# Minibinder variants against a Myxococcota DjlA domain protein

The target is the co-chaperone DjlA N-terminal domain-containing protein from Myxococcota.

Target sequence: MSLANLVPAGVKPSTEQSDVLLELAYLATAVDGRLDDEELAAFKLLVGRLHGKAPSDSAVDALLDRFAGNVEHAEISERVQKLAPALPEGLRPLAFKLAVGLGVADLDASEEESDLQVVLAEALGLDEDRVDELTAEVFASLDAGEES

Starting binder sequence: NKAKARLRRLAKIIQASFNLLVLRAGNRIKYKYRKPYEKELKEGKDEEKKKEIEEYLDEIAKPIDAVVEVIQKDFKKELNKVLQKQLKIVDALN

Structure prediction before any mutation:
């Protein structure tokens, strides 16, 4: 399963914008500061897609350590609310899709992840219809990503 | 068998999608009730008032959580019935 497929062709965020996209996806998904094996694998592919080259394991670990160090668990919602408006409007739908996609990489959604998605959607300025539409696109992408 | 693997994968995707949408719907409702009190809960100094607000919000959340749980369990049960029927059909064709 590859989150990289959610990034449209021709979308080339700046390094700073890419790191905001990655941090928002991490914050919305990481329970207790951790990604499980499937989420970590999906995260690595996303880093490669946004940075333009496959990252080393140490580079991914350093990125996750930085994101974990930016916020205590009790402050995750506030961090999301601070970061999301920094994205230009054209990247906000992508930010939401990446967060949902990372969170459902193992086809399991937690109540905590679902709570943060509501906060994230509001911070990105996405209404409920748009949120549901973007979510459907993520799940359709998961099905389309299976090859016989 | 590739057909059966695809059916199981599709069922998992459908279940994950439905579960998430139901959770989100419940959380949107709970958030609407919590939102007016967020300032008092975060910045307020009256601990007894904050306790009363949290108890009120908990009482609102309980029936919402109960409905979400029932909907998810019932959907999972029915989806699995359909999946098992389809798997048997595939077995009969192979």
């Amino acid at each position: 399963m590859s989150l990289a497929n959610l990034v449209p062709a021709g979308v080339k965020p700046s390094t700073e914008q890419s790191d905001v996209l990655l941090e928002l996806a991490y914050l919305a998904t990481a329970v207790d500061g951790r990604l499980d094996d499937e989420e970590l694998a999906a995260f690595k592919l996303l880093v490669g897609r946004l940075h333009g080259k496959a990252p080393s394991d140490s580079a991914v670990d350093a990125l996750l350590d930085r994101f974990a160090g930016n916020v205590e668990h009790a402050e995750i919602s506030e961090r999301v609310q601070k970061l999301a408006p920094a994205l230009p409007e054209g990247l906000r739908p992508l930010a939401f899709k990446l967060a949902v996609g990372l969170g459902v990489a193992d086809l399991d959604a937690s109540e905590e992840e679902s709570d943060l998605q509501v906060v994230l959607a509001e911070a990105l300025g996405l209404d409920e219809d748009r949120v549901d539409e973007l979510t459907a696109e993520v799940f359709a992408s998961l099905d389309a990503g299976e090859e016989s | 068998n590739k057909a059966k693997a695809r059916l199981r994968r599709l069922a998992k995707i459908i279940q994950a999608s439905f579960n998430l949408l139901v959770l989100r719907a419940g959380n949107r409702i709970k958030y609407k009730y919590r939102k007016p009190y967020e300032k008092e809960l975060k910045e307020g100094k009256d601990e007894e008032k904050k306790k009363e607000i949290e108890e009120y919000l908990d009482e609102i959340a309980k029936p919402i959580d109960a409905v979400v749980e029932v909907i998810q369990k019932d959907f999972k049960k029915e989806l699995n019935k359909v999946l098992q029927k389809q798997l048997k059909i595939v077995d009969a064709l192979n």

All structures and outcomes here are computed predictions, with nothing measured in a lab.

## 1. Positions 9 and 27

Swapped into the starting binder, R to I at position 9 and N to K at position 27 impair predicted binding. On the binder's first helix, R9 forms a salt bridge with target E146, and N27 hydrogen bonds to target S114 and D115. The variant has no reliable bound model, so disruption of these polar contacts is only a plausible cause. The starting design remains the baseline.

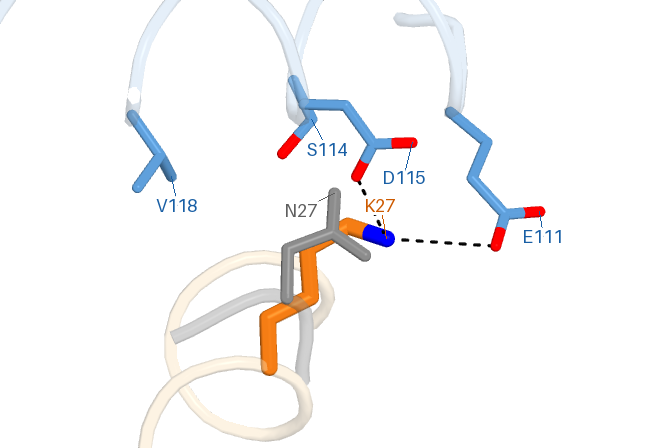
N to K at position 27 near target E111, S114 and D115, with the old side chain gray, the new one orange and target residues blue. Only one of the repeated predictions is pictured each time, with dashes for its possible hydrogen bonds; the discussion ignores those that don't recur across predictions.

## 2. Positions 24 and 30

Should R to W at position 24 and K to I at position 30 be adopted, the target is expected to be held more weakly. Binder R24 hydrogen bonds to target Q117 and T135 and pairs with D132, while binder K30 pairs with target E111. Neither replacement can form a salt bridge, which may be why the variant finds no convincing placement. Both mutations are dropped.

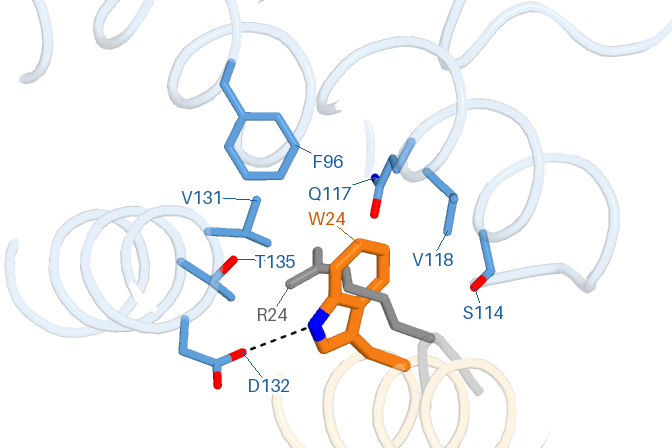
R to W at position 24, among target Q117, D132 and T135.

## 3. Positions 9 and 23

Carrying R to P at position 9 and L to E at position 23, the binder forms a weaker predicted interaction than the baseline. Its docking is uncertain, but either mutation could hurt. Proline gives up the salt bridge to target E146 and may distort the helix. Binder L23 only grazes target A109, S110, E111 and S114, and a glutamate there could repel E111. Neither is kept.

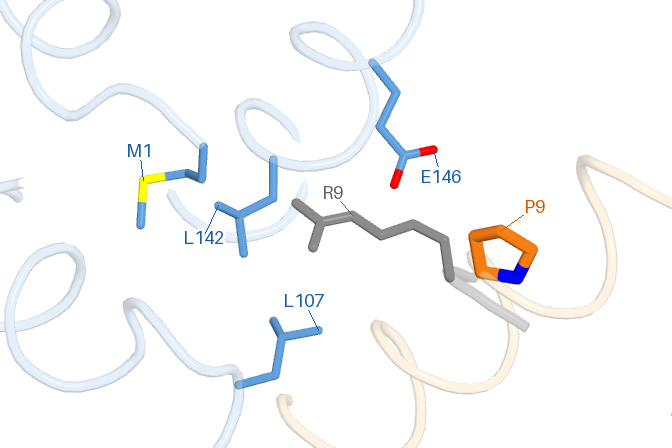
R to P at position 9, near target L142 and E146.

## 4. Positions 20 and 35

Introduced into the baseline, L to M at position 20 and K to L at position 35 leave predicted binding about the same. Binder M20 keeps the leucine's contacts with target A109 and F139 and also reaches V100, V104 and Q117. However, the salt bridges from binder K35 to target E122 and from binder K42 to target E78 disappear. Gains and losses may cancel, and the baseline stands.

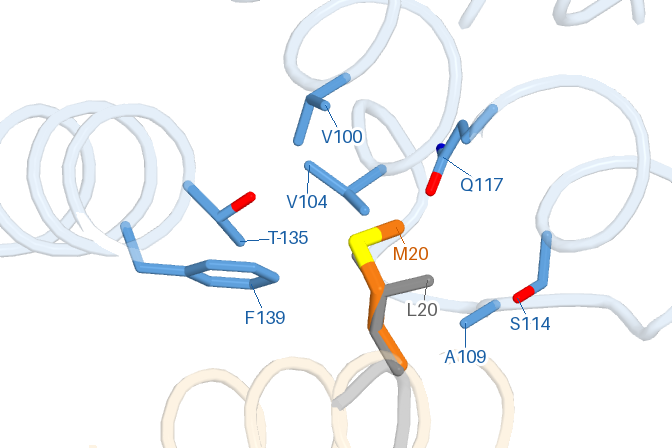
L to M at position 20, with target V100, V104, A109, Q117 and F139.

## 5. Positions 2 and 10

With K to W at position 2 and L to M at position 10, the target is predicted to be held about equally tightly. Binder position 2 makes no lasting contact before or after, and M10 merely brushes target D143. Both sites seem too peripheral for these mutations to matter, and neither is carried forward.

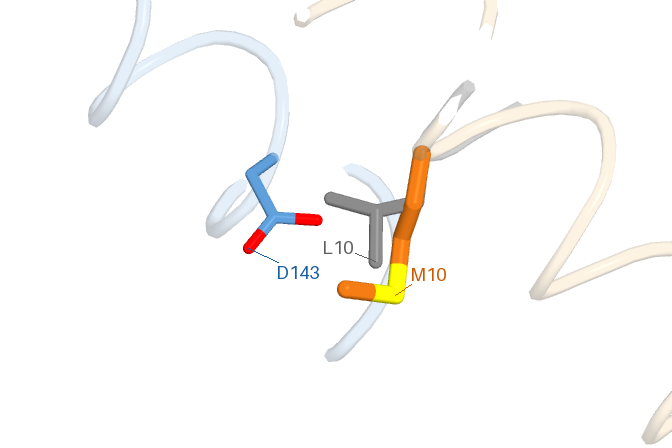
L to M at position 10, beside target D143.

## 6. Positions 10 and 20

Carrying L to Y at both positions 10 and 20, the binder has a weaker computed interaction than the baseline. Binder L10 has no stable partner, whereas L20 rests against target A109 and F139. A rigid ring may crowd a site that accommodates flexible methionine, though the modelled complex is too uncertain to confirm this. Both leucines stay.

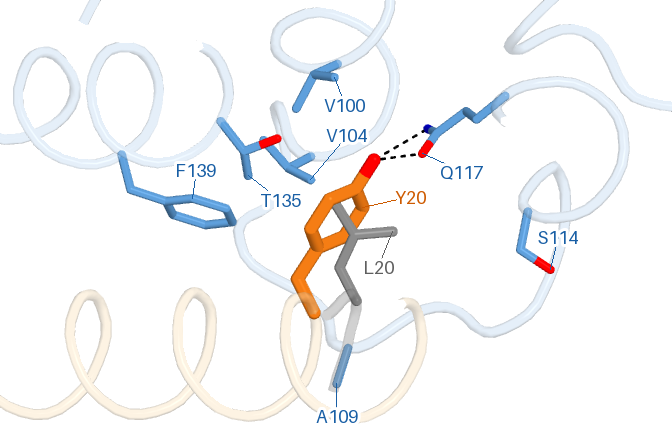
L to Y at position 20, near target A109, Q117 and F139.

## 7. Positions 9 and 28

Placed in the baseline, R to D at position 9 and R to V at position 28 reduce predicted binding. Binder R9 pairs with target E146, and binder R28 pairs with target D132 while lying against V118 and E128. No dependable complex emerges. Removing positive charges from an acidic interface, and adding a negative one near E146, is a likely cause. The variant is set aside.

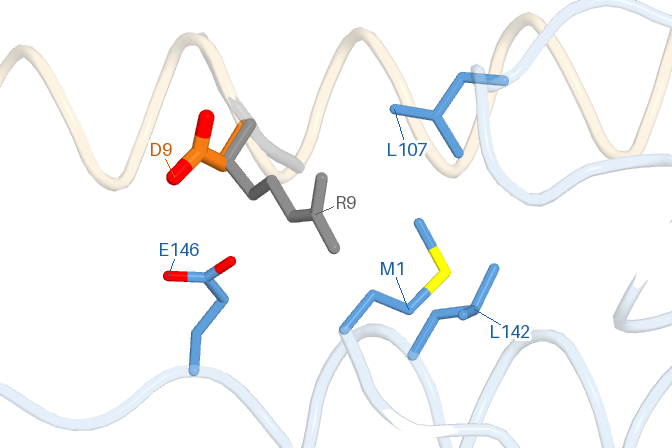
R to D at position 9, laid onto the earlier design's pose near target L142 and E146.

## 8. Positions 27 and 35

Should N to D at position 27 and K to H at position 35 be adopted, a looser hold on the target is predicted. Binder N27 hydrogen bonds to target S114 and D115, so aspartate would put like charges together. Histidine, mostly neutral, is probably a poor substitute in the salt bridge to target E122. The new contacts cannot be assigned reliably, and the baseline is unchanged.

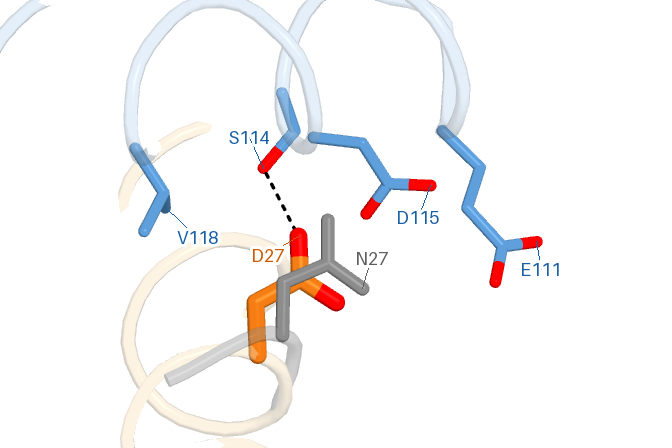
N to D at position 27, facing target E111, S114 and D115.

## 9. Positions 20 and 23

Carrying L to N at position 20 and L to Y at position 23, the binder forms a far stronger predicted interaction than the baseline. Binder N20 still touches target F139 and adds a hydrogen bond to Q117. Where L23 made only glancing contact, Y23 lies against target S110 and E111, and its backbone hydrogen bonds to S114. Nearby, binder N27 trades its hydrogen bond to target D115 for one to the E111 backbone.

The ring appears to cover an underused surface while the amide satisfies a polar partner, but their contributions cannot be separated. This variant becomes the baseline.

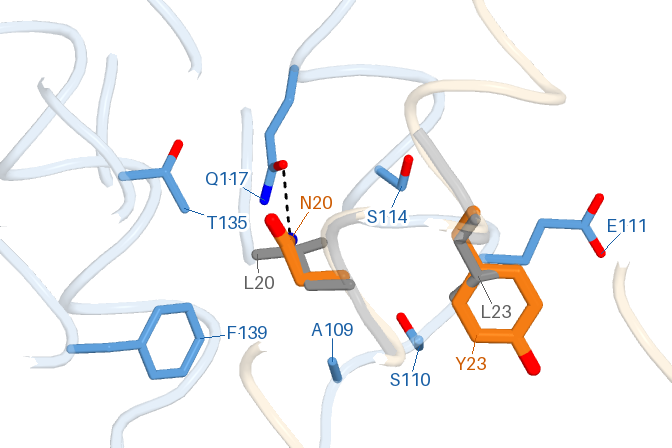
L to N at position 20 and L to Y at position 23, with target S110, E111, S114, Q117 and F139.

## 10. Positions 23 and 27

Swapped into the new baseline, Y to I at position 23 and N to R at position 27 severely impair predicted binding. Isoleucine removes the ring lying on target S110 and E111. Arginine is probably too long to reproduce the hydrogen bonds from binder N27 to target S114 and the E111 backbone. The variant has no trustworthy bound arrangement and is discarded.

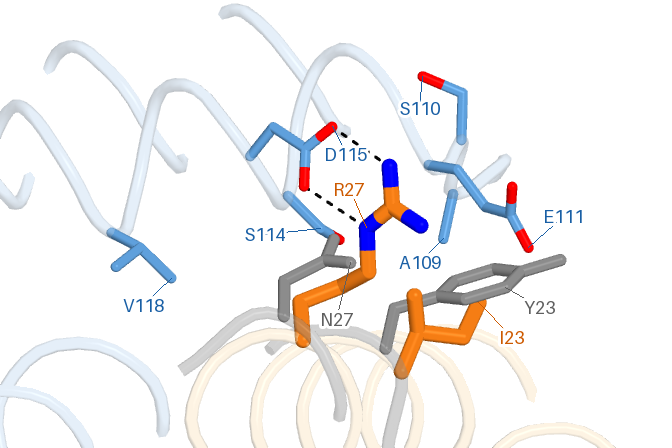
Y to I at position 23 and N to R at position 27, near target S110, E111, S114 and D115.

## 11. Positions 6 and 31

With R to K at position 6 and Y to I at position 31, the expected hold on the target is about as tight as before. Binder K6 loses the arginine's salt bridges to target D143 and E147. Binder I31 keeps contact with target V118 but not E122. New contacts from binder N20, Y23 and R24 to target S114 may compensate, or the lost ones may matter little. Neither mutation is retained.

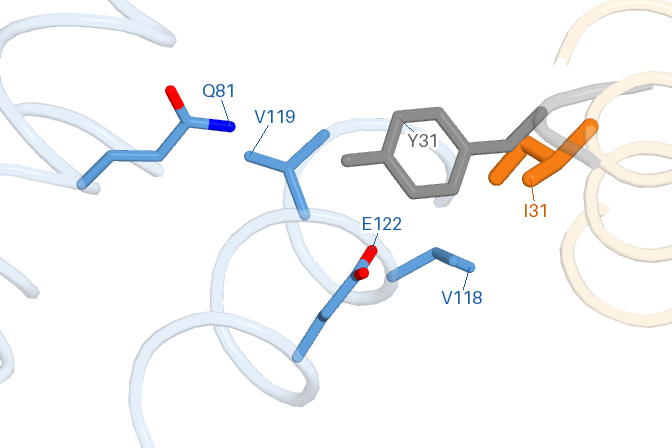
Y to I at position 31, beside target V118, V119 and E122.

## 12. Positions 17 and 24

Bearing S to Y at position 17 and R to Q at position 24, the binder makes a stronger modelled interaction than the baseline. Binder S17 touches only target F139, whereas Y17 spreads across T135, A136 and F139. Binder Q24 gives up the salt bridge to target D132 and some packing, but preserves the hydrogen bonds to S114, Q117 and T135.

The broader aromatic contact may help, and position 24 seems able to do without a charge when its hydrogen bonds survive. Both mutations enter the baseline.

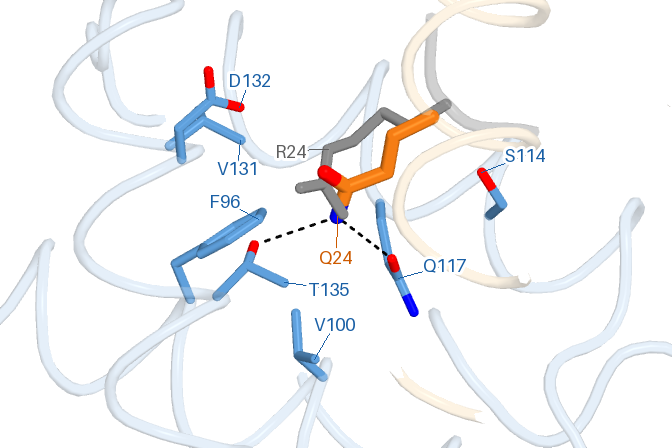
R to Q at position 24, among target S114, Q117, D132 and T135.

## 13. Positions 12 and 31

Added to the baseline, K to R at position 12 and Y to R at position 31 boost predicted binding. Binder R12 rests on target L107, as the lysine does. Binder R31 loses the tyrosine's hydrogen bonds to target Q81 and E122 but stays against V118 and V119. It also forms a salt bridge with target D115, replacing one from binder R34. Arginine plausibly suits this site because its stem covers the valines while its tip reaches the acid. Both mutations are kept.

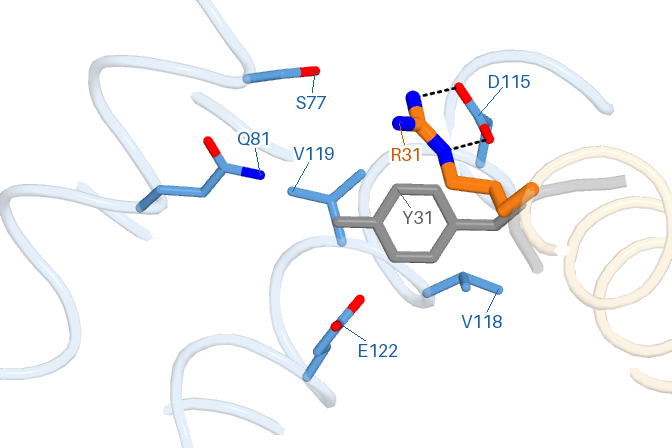
Y to R at position 31, with target D115, V118, V119 and E122.

## 14. Positions 9 and 27

Should R to S at position 9 and N to K at position 27 be adopted, the target is predicted to be held more weakly. Binder S9 loses the salt bridge to target E146 and the hydrogen bond to the L142 backbone. Binder K27 lies against target D115 and V118 but lacks the asparagine's hydrogen bonds to E111 and S114. Either loss could explain the result, and the baseline stays.

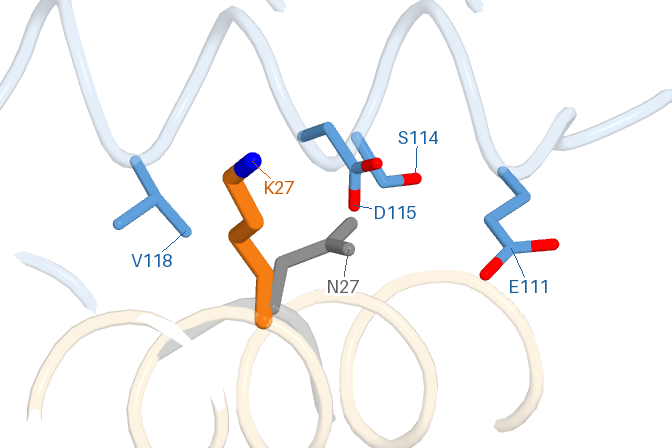
N to K at position 27, near target E111, S114, D115 and V118.

## 15. Positions 16 and 23

Carrying A to L at position 16 and Y to I at position 23, the binder forms a far weaker computed interaction than the baseline. Binder L16 touches target L107 and F139, just as alanine does. Binder I23 retains only target S114, losing A109, S110 and E111, and neighboring binder residues Q24 and N27 lose hydrogen bonds. Together with variant 10, this suggests the ring matters, though neither variant isolates it. Both mutations are rejected.

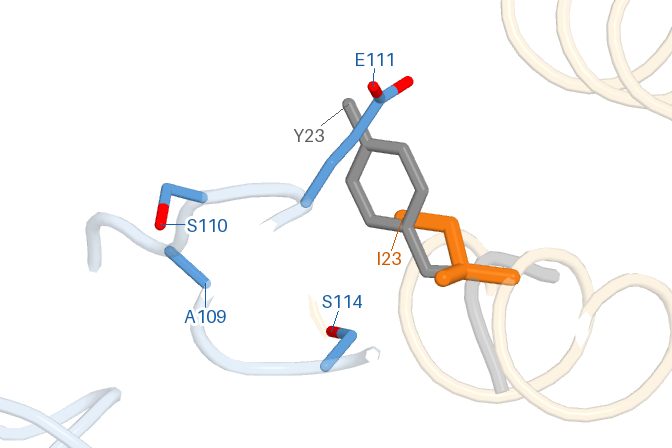
Y to I at position 23, against target A109, S110, E111 and S114.

## 16. Positions 12 and 74

Swapped into the baseline, R to K at position 12 and D to E at position 74 do not appreciably alter predicted binding. Binder K12 touches target L107 more lightly than R12, and position 74, on the binder's second helix, has no persistent contact either way. The tolerated return to lysine suggests that R31 accounts for most of the gain in variant 13. The baseline is retained.

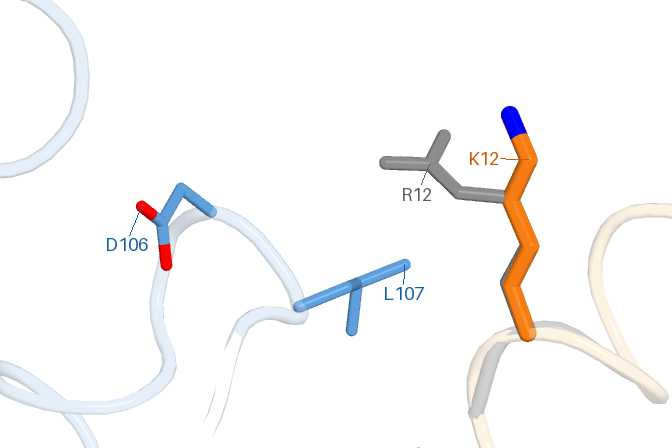
R to K at position 12, beside target D106 and L107.

## The resulting design

The best design is variant 13, with far stronger predicted binding than the start. Its new residues are R12, Y17, N20, Y23, Q24 and R31.

Final binder sequence: NKAKARLRRLARIIQAYFNNLVYQAGNRIKRKYRKPYEKELKEGKDEEKKKEIEEYLDEIAKPIDAVVEVIQKDFKKELNKVLQKQLKIVDALN

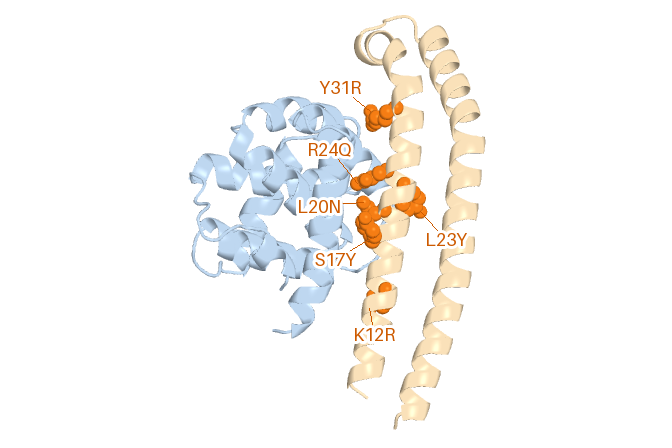
The whole final complex, with the target pale blue, the binder pale orange and side chains that differ from the start as orange spheres.

## What this target wants from a binder

The predictions favor a helix with aromatic and neutral polar residues at the center of its binding face and positive charges toward the ends. Tyrosines suit binder position 23, over target A109 to E111, and position 17, over target T135, A136 and F139. Amides at binder positions 20, 24 and 27 supply hydrogen bonds around target S114, Q117 and T135. Binder I13 and A16 provide nonpolar contact with target L107 and F139.

Around this center, binder R9, R28, K30 and R31 pair with target E146, D132, E111 and D115, respectively. The substitutions tried at binder positions 2, 6, 12 and 74 appear to matter little.

The predictions disfavor variants that remove binder R9, put either charge at position 27, place tyrosine at position 20 or tryptophan at 24, or shrink Y23 to isoleucine. Because every variant pairs two mutations, these single-position preferences remain inferences.